# A minibinder for a LuxR C-terminal-related regulator

The target is a LuxR C-terminal-related transcriptional regulator from the Rhizobium/Agrobacterium group, or possibly one domain of it: MSLKILQIRPKSSGELEEMEPAPTDMSSMSVANELATLTKREKDVLRLIVQGRSAKEAAVDLAVSKRTIEVHRYNAMKKLRAKNTAQIAFRYASQLLASN

The starting binder has 87 residues: SEEDDELTIADLYEILLELLEQLPDEDVGKIAKRWLKAARDASPEEQIETLRKVKEIIEKHPDNNEDIIEDIDDVIDALIDLLEEEA

Co-folded model of the target and the binder:
């Protein structure tokens, strides 16, 4: 861990509490960067999926067709290199749900 | 079943045409649909160029709902992605 991060972080232990770091190591920064490649609609869909909503339920929530939900899921999974929604939930649920 | 419900190029075009019907500016939607139908049997490269033109005219109309613009953009991105795999 060289270095750039340490220059920023050690200044204030009090500010670290507001971050409440994910217990994961450097990979939570990588996760945030990966999620930044998604569009708003793609994130909206994934957020509902990790909350356990089916594609039909997500379609109702977002007022679009189920087929449109499937497109957003396809795009998001391709950008994240995820094989299925279980991998999405395992890797990204914490960050997706933190953004509300 | 263990088969994926895979989205095909034909599926994505149907979805795109349906979304274009929902645009509040009927003229923009009609122009876009006419261009896409004319390009549908053309080369993948011509289809991609047409899709990019559609993206541009949709984004230039700020009265359109932001969510529907982004839905259209995302479907176009999926289409371009699959068409590039054919090329």
């Amino acid at each position: 861990m060289s270095l750039k991060i340490l220059q920023i972080r050690p200044k204030s232990s009090g500010e670290l509490e507001e971050m409440e770091p994910a217990p994961t190591d450097m990979s939570s920064m990588s996760v945030a960067n990966e999620l930044a490649t998604l569009t708003k609609r793609e994130k909206d869909v994934l957020r509902l999926i990790v909350q356990g909503r089916s594609a039909k339920e997500a379609a109702v929530d977002l007022a679009v067709s189920k087929r449109t939900i499937e497109v957003h899921r396809y795009n998001a999974m391709k950008k994240l290199r995820a094989k299925n929604t279980a991998q999405i939930a395992f890797r990204y649920a914490s960050q997706l749900l933190a953004s509300n | 079943s263990e088969e994926d419900d895979e989205l095909t190029i034909a599926d994505l075009y149907e979805i795109l045409l349906e979304l274009l019907e929902q645009l509040p500016d009927e003229d923009v939607g009609k122009i876009a649909k006419r261009w896409l139908k004319a390009a549908r049997d053309a080369s993948p490269e011509e289809q991609i160029e047409t899709l990019r033109k559609v993206k541009e005219i949709i984004e230039k109309h700020p009265d359109n709902n932001e969510d529907i613009i982004e839905d259209i953009d995302d479907v176009i991105d999926a289409l371009i992605d699959l068409l590039e795999e054919e090329a």

The site is largely helical and rich in positive charge. Binder helix 4 runs past target Lys40 and Arg41, across His72 and on to Tyr74 and Lys78. Binder helix 1 meets target Arg67 and Val71, and the N-terminal loop before it touches target Glu70 and Val71.

All structures and outcomes here are computed predictions, and none has been tested experimentally. Each round changes the binder and compares it with the working design, the best one so far.

## The N-terminal loop and helix 4

What happens with p.Leu7Asn and p.Glu70Tyr? Computed binding goes down sharply. Binder Leu7 originally rests against target Glu70 and Val71, while the binder's own Glu70 hydrogen-bonds to the backbone of target Lys40. The variant cannot be placed reliably, so its contacts are unknown and neither change can be singled out. The starting design stays.

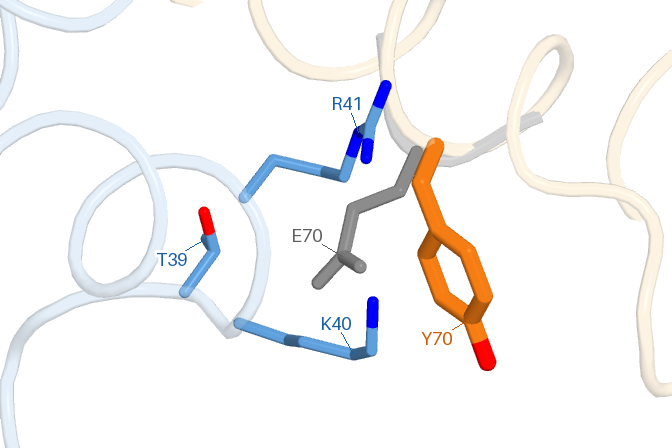
The change p.Glu70Tyr is overlaid on the earlier pose near target Thr39, Lys40 and Arg41, with the old side chain gray, the new one orange and target residues blue. Only one of the repeated predictions is pictured each time, with dashes for its possible hydrogen bonds; some don't hold up in repeat predictions, and the text doesn't count them.

How do p.Glu70Leu and p.Asp81Glu fare? They are predicted to boost binding, and both enter the working design. Binder Leu70 gives up the backbone hydrogen bond but still lies against target Lys40 and Arg41, whose long hydrocarbon stems may suit leucine. Binder Glu81 keeps the salt bridge to target Lys78 and loses a hydrogen bond to target Tyr74. The contacts alone do not explain the gain.

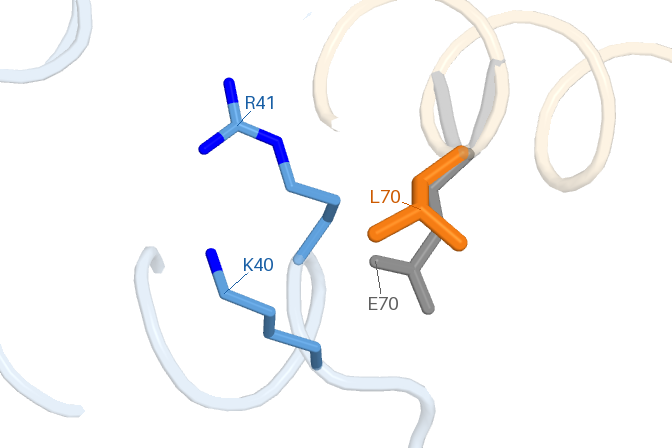
The change p.Glu70Leu is shown in the new pose beside target Lys40 and Arg41.

What follows from p.Glu14Tyr and p.Glu81Trp? Computed binding is about the same, and neither is kept. Binder position 14 loses its salt bridge to target Arg67. Binder Trp81 trades the bridge to target Lys78 for packing along target Asn75, Lys78 and Lys79, so its broad ring may compensate for the missing charge pairs.

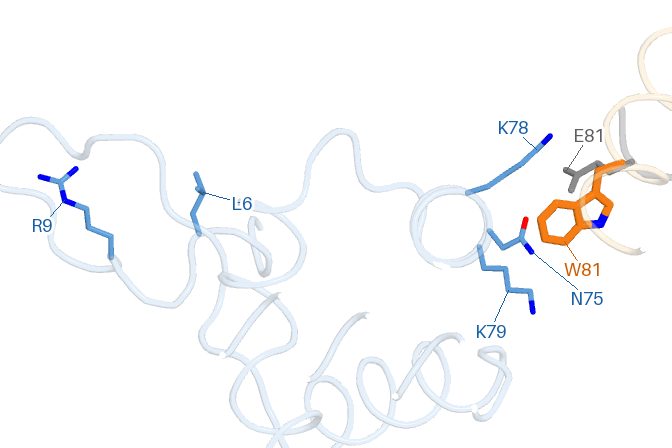
The change p.Glu81Trp appears with target Asn75, Lys78 and Lys79.

What do p.Ile31Glu, p.Ala78Val and p.Leu82Val do together? They are predicted to stabilize the complex, and all are carried forward. Binder positions 78 and 82 previously only graze the target. In a shifted pose, Val78 meets target Leu6 and Tyr74, and Val82 meets target Ile5 and Leu6, although some packing on target Val71 is lost. The new hydrophobic contacts may help, but an indirect effect of binder Glu31, in helix 2 with no lasting target contact, cannot be excluded.

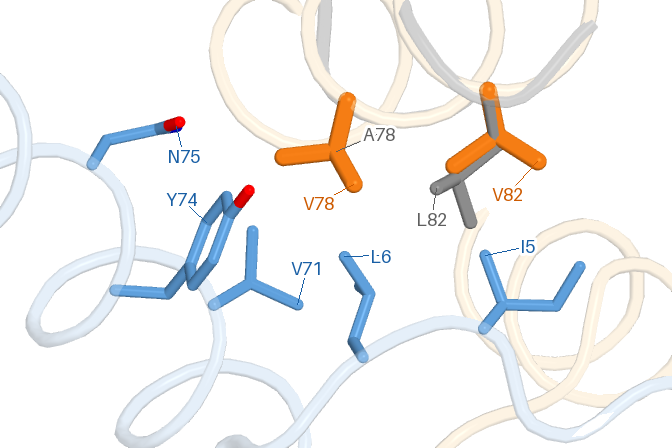
The changes p.Ala78Val and p.Leu82Val are shown in the new pose with target Ile5, Leu6 and Tyr74.

How does the complex respond to p.Asp67Glu and p.Glu81Met? The pair is computed to be unfavorable and is dropped. The pose moves, and binder Glu67 touches target Arg41 without aspartate's salt bridges to Lys40 and Arg41. Binder Met81 still lies against target Tyr74 and Lys78 but forms neither the hydrogen bond nor the salt bridge. Losing charge pairs at both ends of helix 4 is a plausible cause.

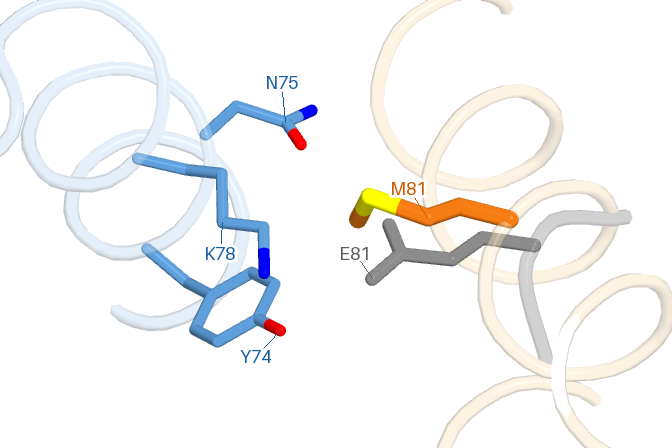
The change p.Glu81Met is drawn with target Tyr74, Asn75 and Lys78.

What if the loop takes p.Asp5Gly, p.Glu6Gly and p.Leu7Phe? This variant is predicted to bind worse and is set aside. As the pose shifts, binder position 7 moves from target Ile8 and Arg67 to target Glu70, Val71 and Tyr74. The glycines remove salt bridges to target Arg9 and Lys4 and probably loosen the loop, so phenylalanine's own effect is unclear.

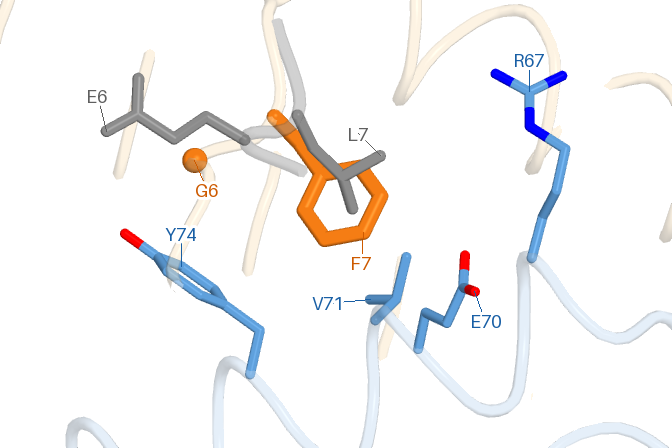
The changes p.Leu7Phe and p.Glu6Gly appear in the new pose with target Arg67, Glu70, Val71 and Tyr74.

## Around target His72

What is the effect of p.Glu3Asp with p.Asp71Gln? They are predicted to destabilize the complex severely, and the working design stands. Binder Glu3 only brushes target Gln7, whereas binder Asp71 forms a salt bridge with target Arg41 and a hydrogen bond with target His72. Neutral glutamine cannot supply that charge pair, making it the likelier cause, though no dependable pose is available to check.

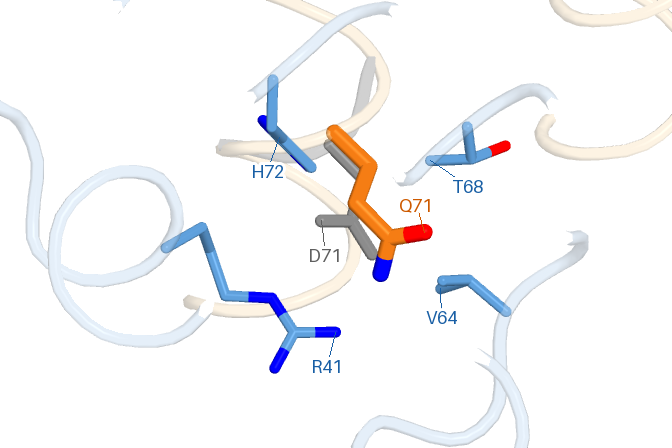
The change p.Asp71Gln is overlaid on the earlier pose near target Arg41, Thr68 and His72.

Where do p.Asp67Trp, p.Asp74Ile and p.Glu86Phe lead? Computed binding goes down steeply, and none is kept. Binder Asp67 pairs with target Lys40 and Arg41, binder Asp74 hydrogen-bonds to target His72 and Asn75, and binder Glu86 hardly reaches the target. The variant's placement is uncertain, but hydrophobic side chains at 67 and 74 probably leave those polar partners unsatisfied.

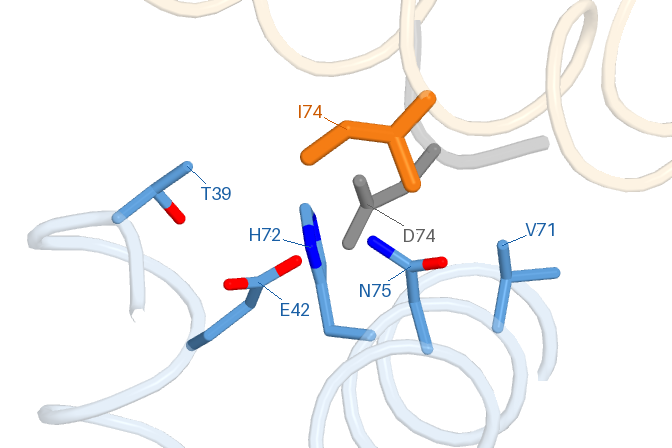
The change p.Asp74Ile is shown with target Glu42, His72 and Asn75.

## Helix 1 and the adjoining loop

What comes of p.Leu7Phe with p.Gln22Arg? The variant is predicted to bind better and becomes the working design. Where binder Leu7 touches target Ile8 and Arg67, Phe7 spreads over target Arg67, Glu70, Val71 and Tyr74 in a shifted pose. Binder Arg22 adds a hydrogen bond to the backbone of target Ala63, where glutamine has no stable contact. Binder Glu2 and Glu3 also reach target Arg73 and Asn84, respectively. Both the wider ring and the longer arginine may contribute.

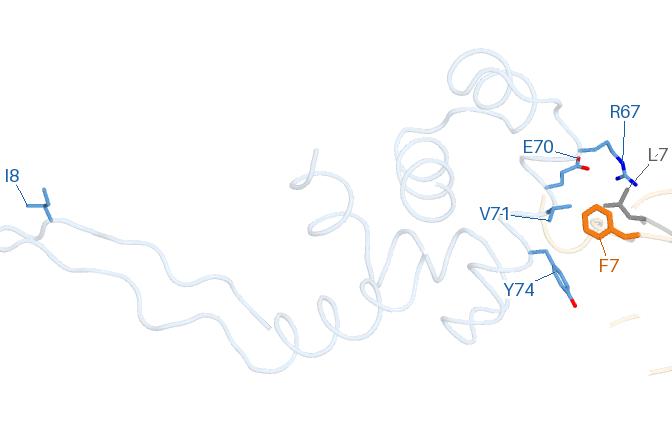
The change p.Leu7Phe sits among target Arg67, Glu70, Val71 and Tyr74.

How do p.Asp4Ala and p.Ile15Leu compare? Predicted binding holds roughly level, so neither is adopted. Binder position 4 has no lasting target contact in either form, and binder Leu15 leans on target Arg67 as isoleucine does. The two equally sized hydrophobic side chains appear to do the same job.

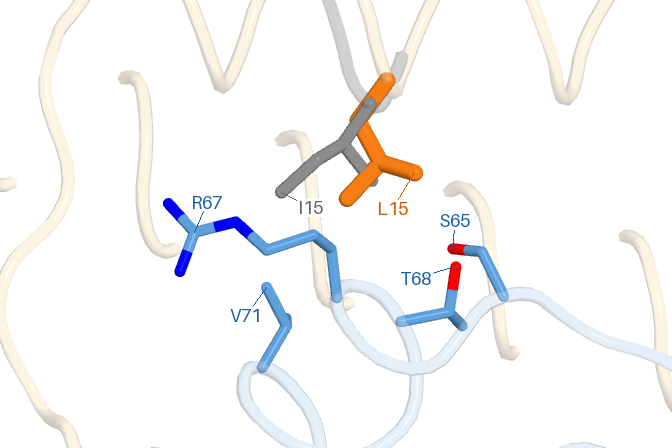
The change p.Ile15Leu appears beside target Ser65, Arg67, Thr68 and Val71.

What about p.Asp5Gly, p.Asp11Glu and p.Val75Ile? Together they are predicted to diminish binding greatly and are discarded. Binder Glu11 retains the salt bridge to target Arg67, and binder Ile75 still touches target Val71. Glycine, however, removes the bridge from binder Asp5 to target Arg73, the pose moves, and binder Glu2 and Glu3 lose their contacts. A released loop may explain part of the loss.

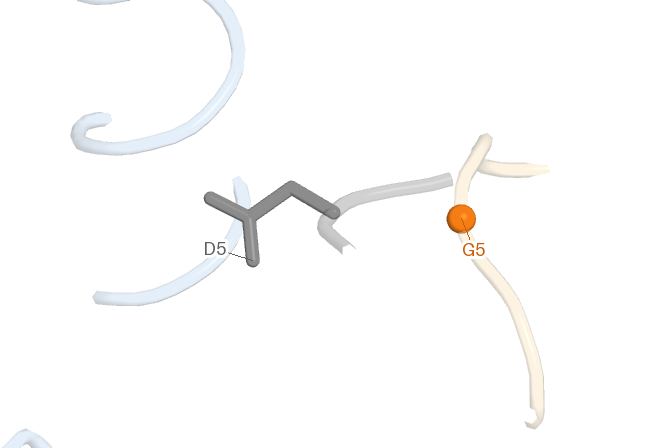
The change p.Asp5Gly is shown in the new pose, with no target residue close enough to draw.

What results when p.Lys33Ile joins p.Asp4Ala and p.Ile15Leu? The set is computed to be about neutral, and the working design stays. Binder position 33, in helix 2, makes no steady contact before or after, and neither does position 4. Binder Leu15 again preserves the packing against target Arg67.

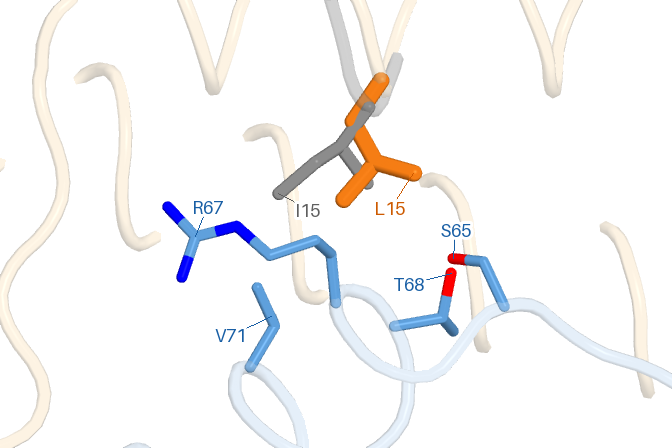
The change p.Ile15Leu is drawn with target Arg67, Thr68 and Val71.

## Across helices 1 and 4

How does the binder fare with p.Leu19Met and p.Glu81Gln? Computed binding goes down, and both are left behind. Binder position 19 only skims target Thr68 either way. Binder Gln81 loses the salt bridge to target Lys78 and scarcely contacts the surface. Unlike tryptophan earlier, it offers little packing in exchange for the charge, which may account for the difference.

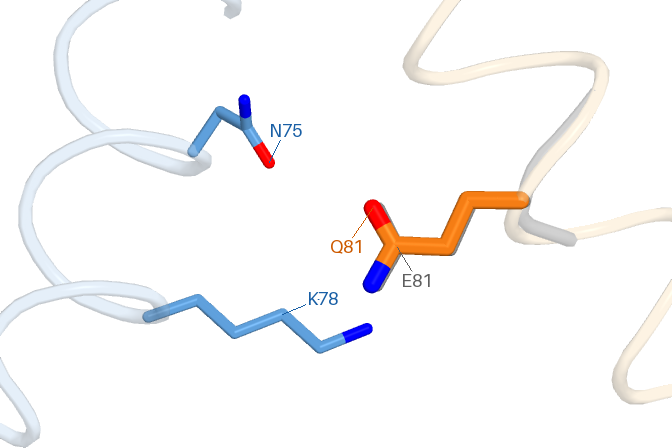
The change p.Glu81Gln appears in the new pose near target Asn75 and Lys78.

What does pairing p.Asp11Glu with p.Ile15Leu do? It leaves computed binding essentially unchanged and is not retained. Target Arg67 keeps both its salt bridge to binder position 11 and its packing with position 15. This suggests that Glu11 alone does not cause the large loss seen alongside p.Asp5Gly and p.Val75Ile.

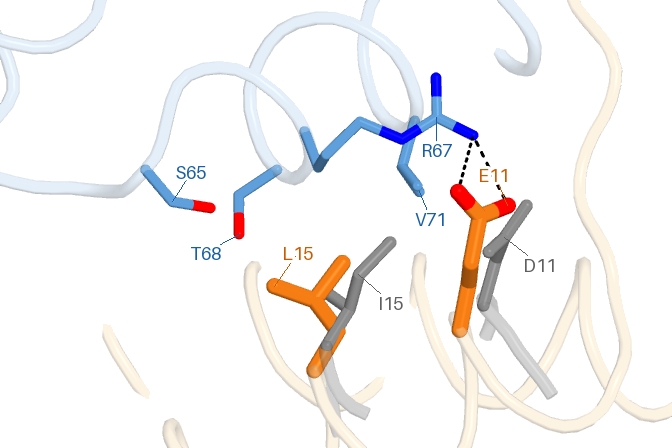
The changes p.Ile15Leu and p.Asp11Glu are shown with target Ser65, Arg67, Thr68 and Val71.

What do p.Asp11Ser, p.Glu66Pro and p.Asp74Glu bring? They are computed to be highly unfavorable and are rejected. Binder Ser11 loses the salt bridge to target Arg67. Binder Pro66 replaces a residue that only grazes target Lys40, but proline may disturb helix 4. Binder Glu74 keeps hydrogen bonds to target His72 and Asn75, though not the backbone one, and remains near the like charge of target Glu42. Any of the three could contribute.

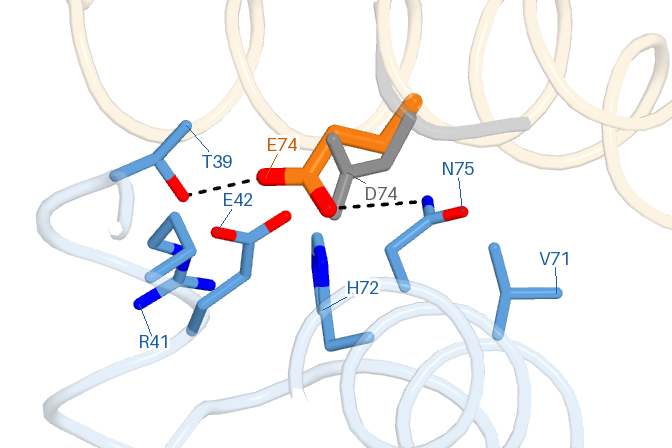
The change p.Asp74Glu lies among target Thr39, Glu42, His72 and Asn75.

## Around target Arg73 and Asn75

What happens with just p.Asp5Gly and p.Val75Ile? The pair is predicted to destabilize the complex and is not kept. Binder Ile75 contacts target Val71 as valine does, while Gly5 gives up the salt bridge to target Arg73 and binder Glu3 leaves target Asn84. Lost loop anchoring is again plausible, although isoleucine's extra bulk is never tested alone.

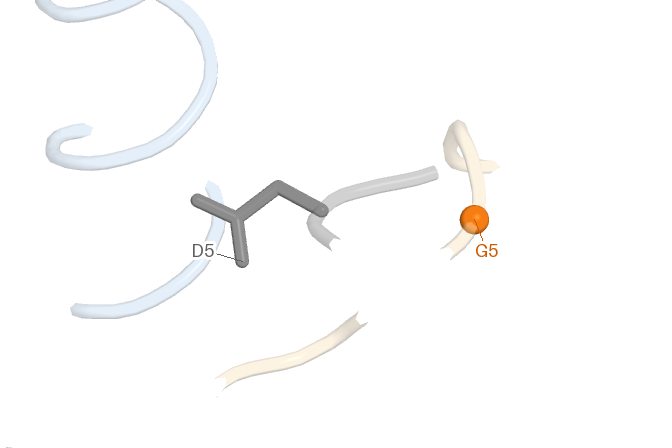
The change p.Asp5Gly appears in the new pose, without any target residue near enough to include.

How do p.Phe7Val, p.Asp74His and p.Glu81Lys turn out? The variant is predicted to bind far worse, so the working design remains. No trustworthy pose emerges, but the old contacts suggest reasons. Valine removes the ring lying on target Val71 and Tyr74, histidine may disrupt hydrogen bonds to target His72 and Asn75, and lysine puts a positive charge where an acid pairs with target Lys78.

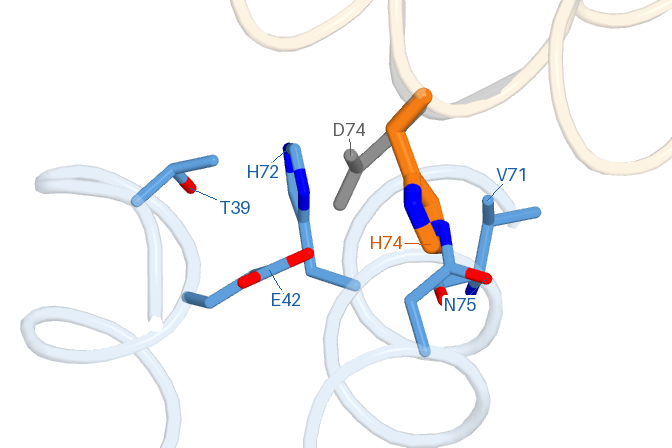
The change p.Asp74His is overlaid on the earlier pose with target Glu42, His72 and Asn75.

What is the result of p.Glu2Asn, p.Asp5Gly and p.Asp74Ser? They are predicted to diminish binding and are dropped. Binder positions 2 and 5 both let go of target Arg73. Binder Ser74 preserves the hydrogen bonds to target His72 and Asn75 but lacks aspartate's packing. Any relief from removing a negative charge near target Glu42 seems too small to offset these losses.

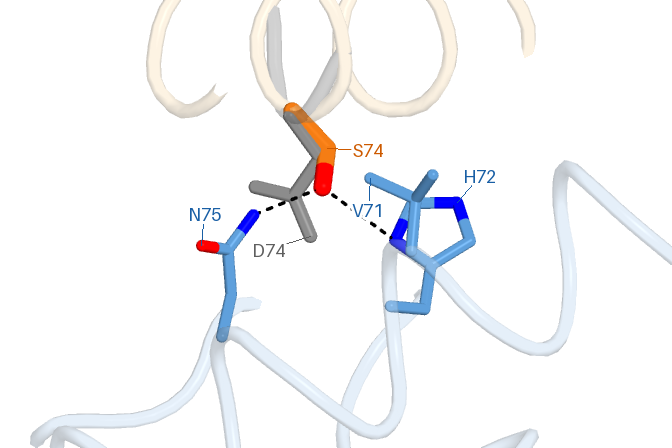
The change p.Asp74Ser is shown in the new pose beside target Val71, His72 and Asn75.

What follows from p.Glu2Arg and p.Glu18Gln? Computed binding goes down by a wide margin, and neither is adopted. Binder Glu2 rests against target Arg73, while binder Glu18 only brushes target Ser65. An arginine at position 2 could repel target Arg73, and both changes make the binder less negative, but the variant's pose is too uncertain to confirm either explanation.

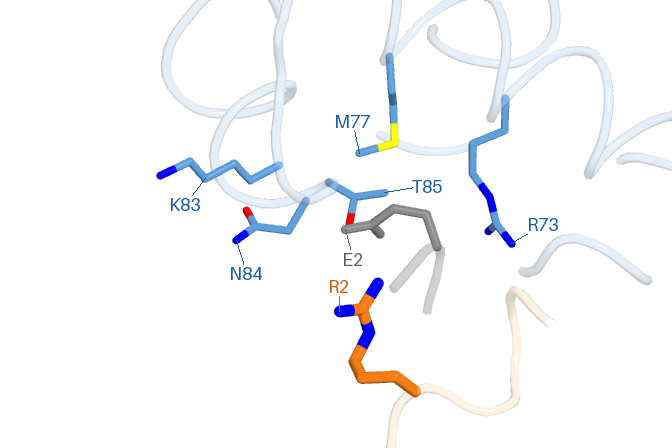
The change p.Glu2Arg is overlaid on the earlier pose near target Arg73, Lys83 and Asn84.

## The whole interface

The best design overall carries p.Leu7Phe, p.Gln22Arg, p.Ile31Glu, p.Glu70Leu, p.Ala78Val, p.Asp81Glu and p.Leu82Val, and it is predicted to bind far better than the start.

Its sequence is: SEEDDEFTIADLYEILLELLERLPDEDVGKEAKRWLKAARDASPEEQIETLRKVKEIIEKHPDNNEDIILDIDDVIDVLIEVLEEEA

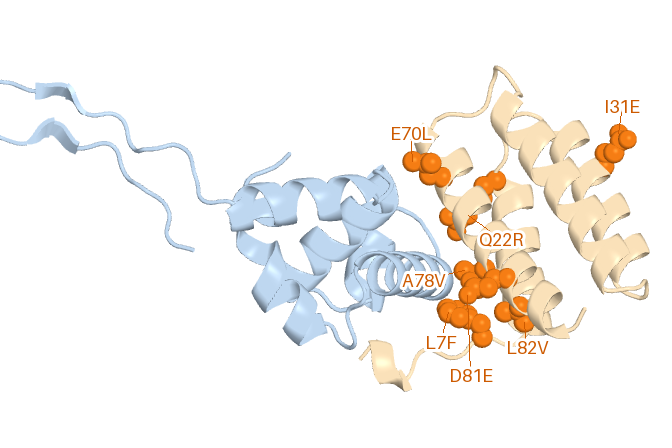
The final complex shows the target in pale blue and the binder in pale orange, with side chains that differ from the start as orange spheres.

The predictions favor acidic side chains facing the target's basic ones. Binder Asp67 pairs with target Lys40 and Arg41, binder Asp71 with target Arg41, and binder Asp5 with target Arg73. Either acid appears to serve at binder position 11, opposite target Arg67. Binder Glu81 pairs with target Lys78, although tryptophan is tolerated there in one combination. At the center, binder Asp71 and Asp74 hydrogen-bond to target His72, and Asp74 also engages target Asn75.

Around these polar contacts, the favored binder has hydrophobic packing: Phe7 across target Val71 and Tyr74, isoleucine or leucine at 15 against target Arg67, Leu70 along target Lys40 and Arg41, Val75 on target Val71, and Val78 on target Tyr74. Binder Arg22 adds a long hydrogen-bond donor reaching the backbone of target Ala63.

Because the changes come in groups, individual credit remains an inference. With that limit, the predictions argue against glycine at binder position 5, positive charge at 2 or 81, smaller side chains at 7, and replacing the aspartates at 67, 71 and 74.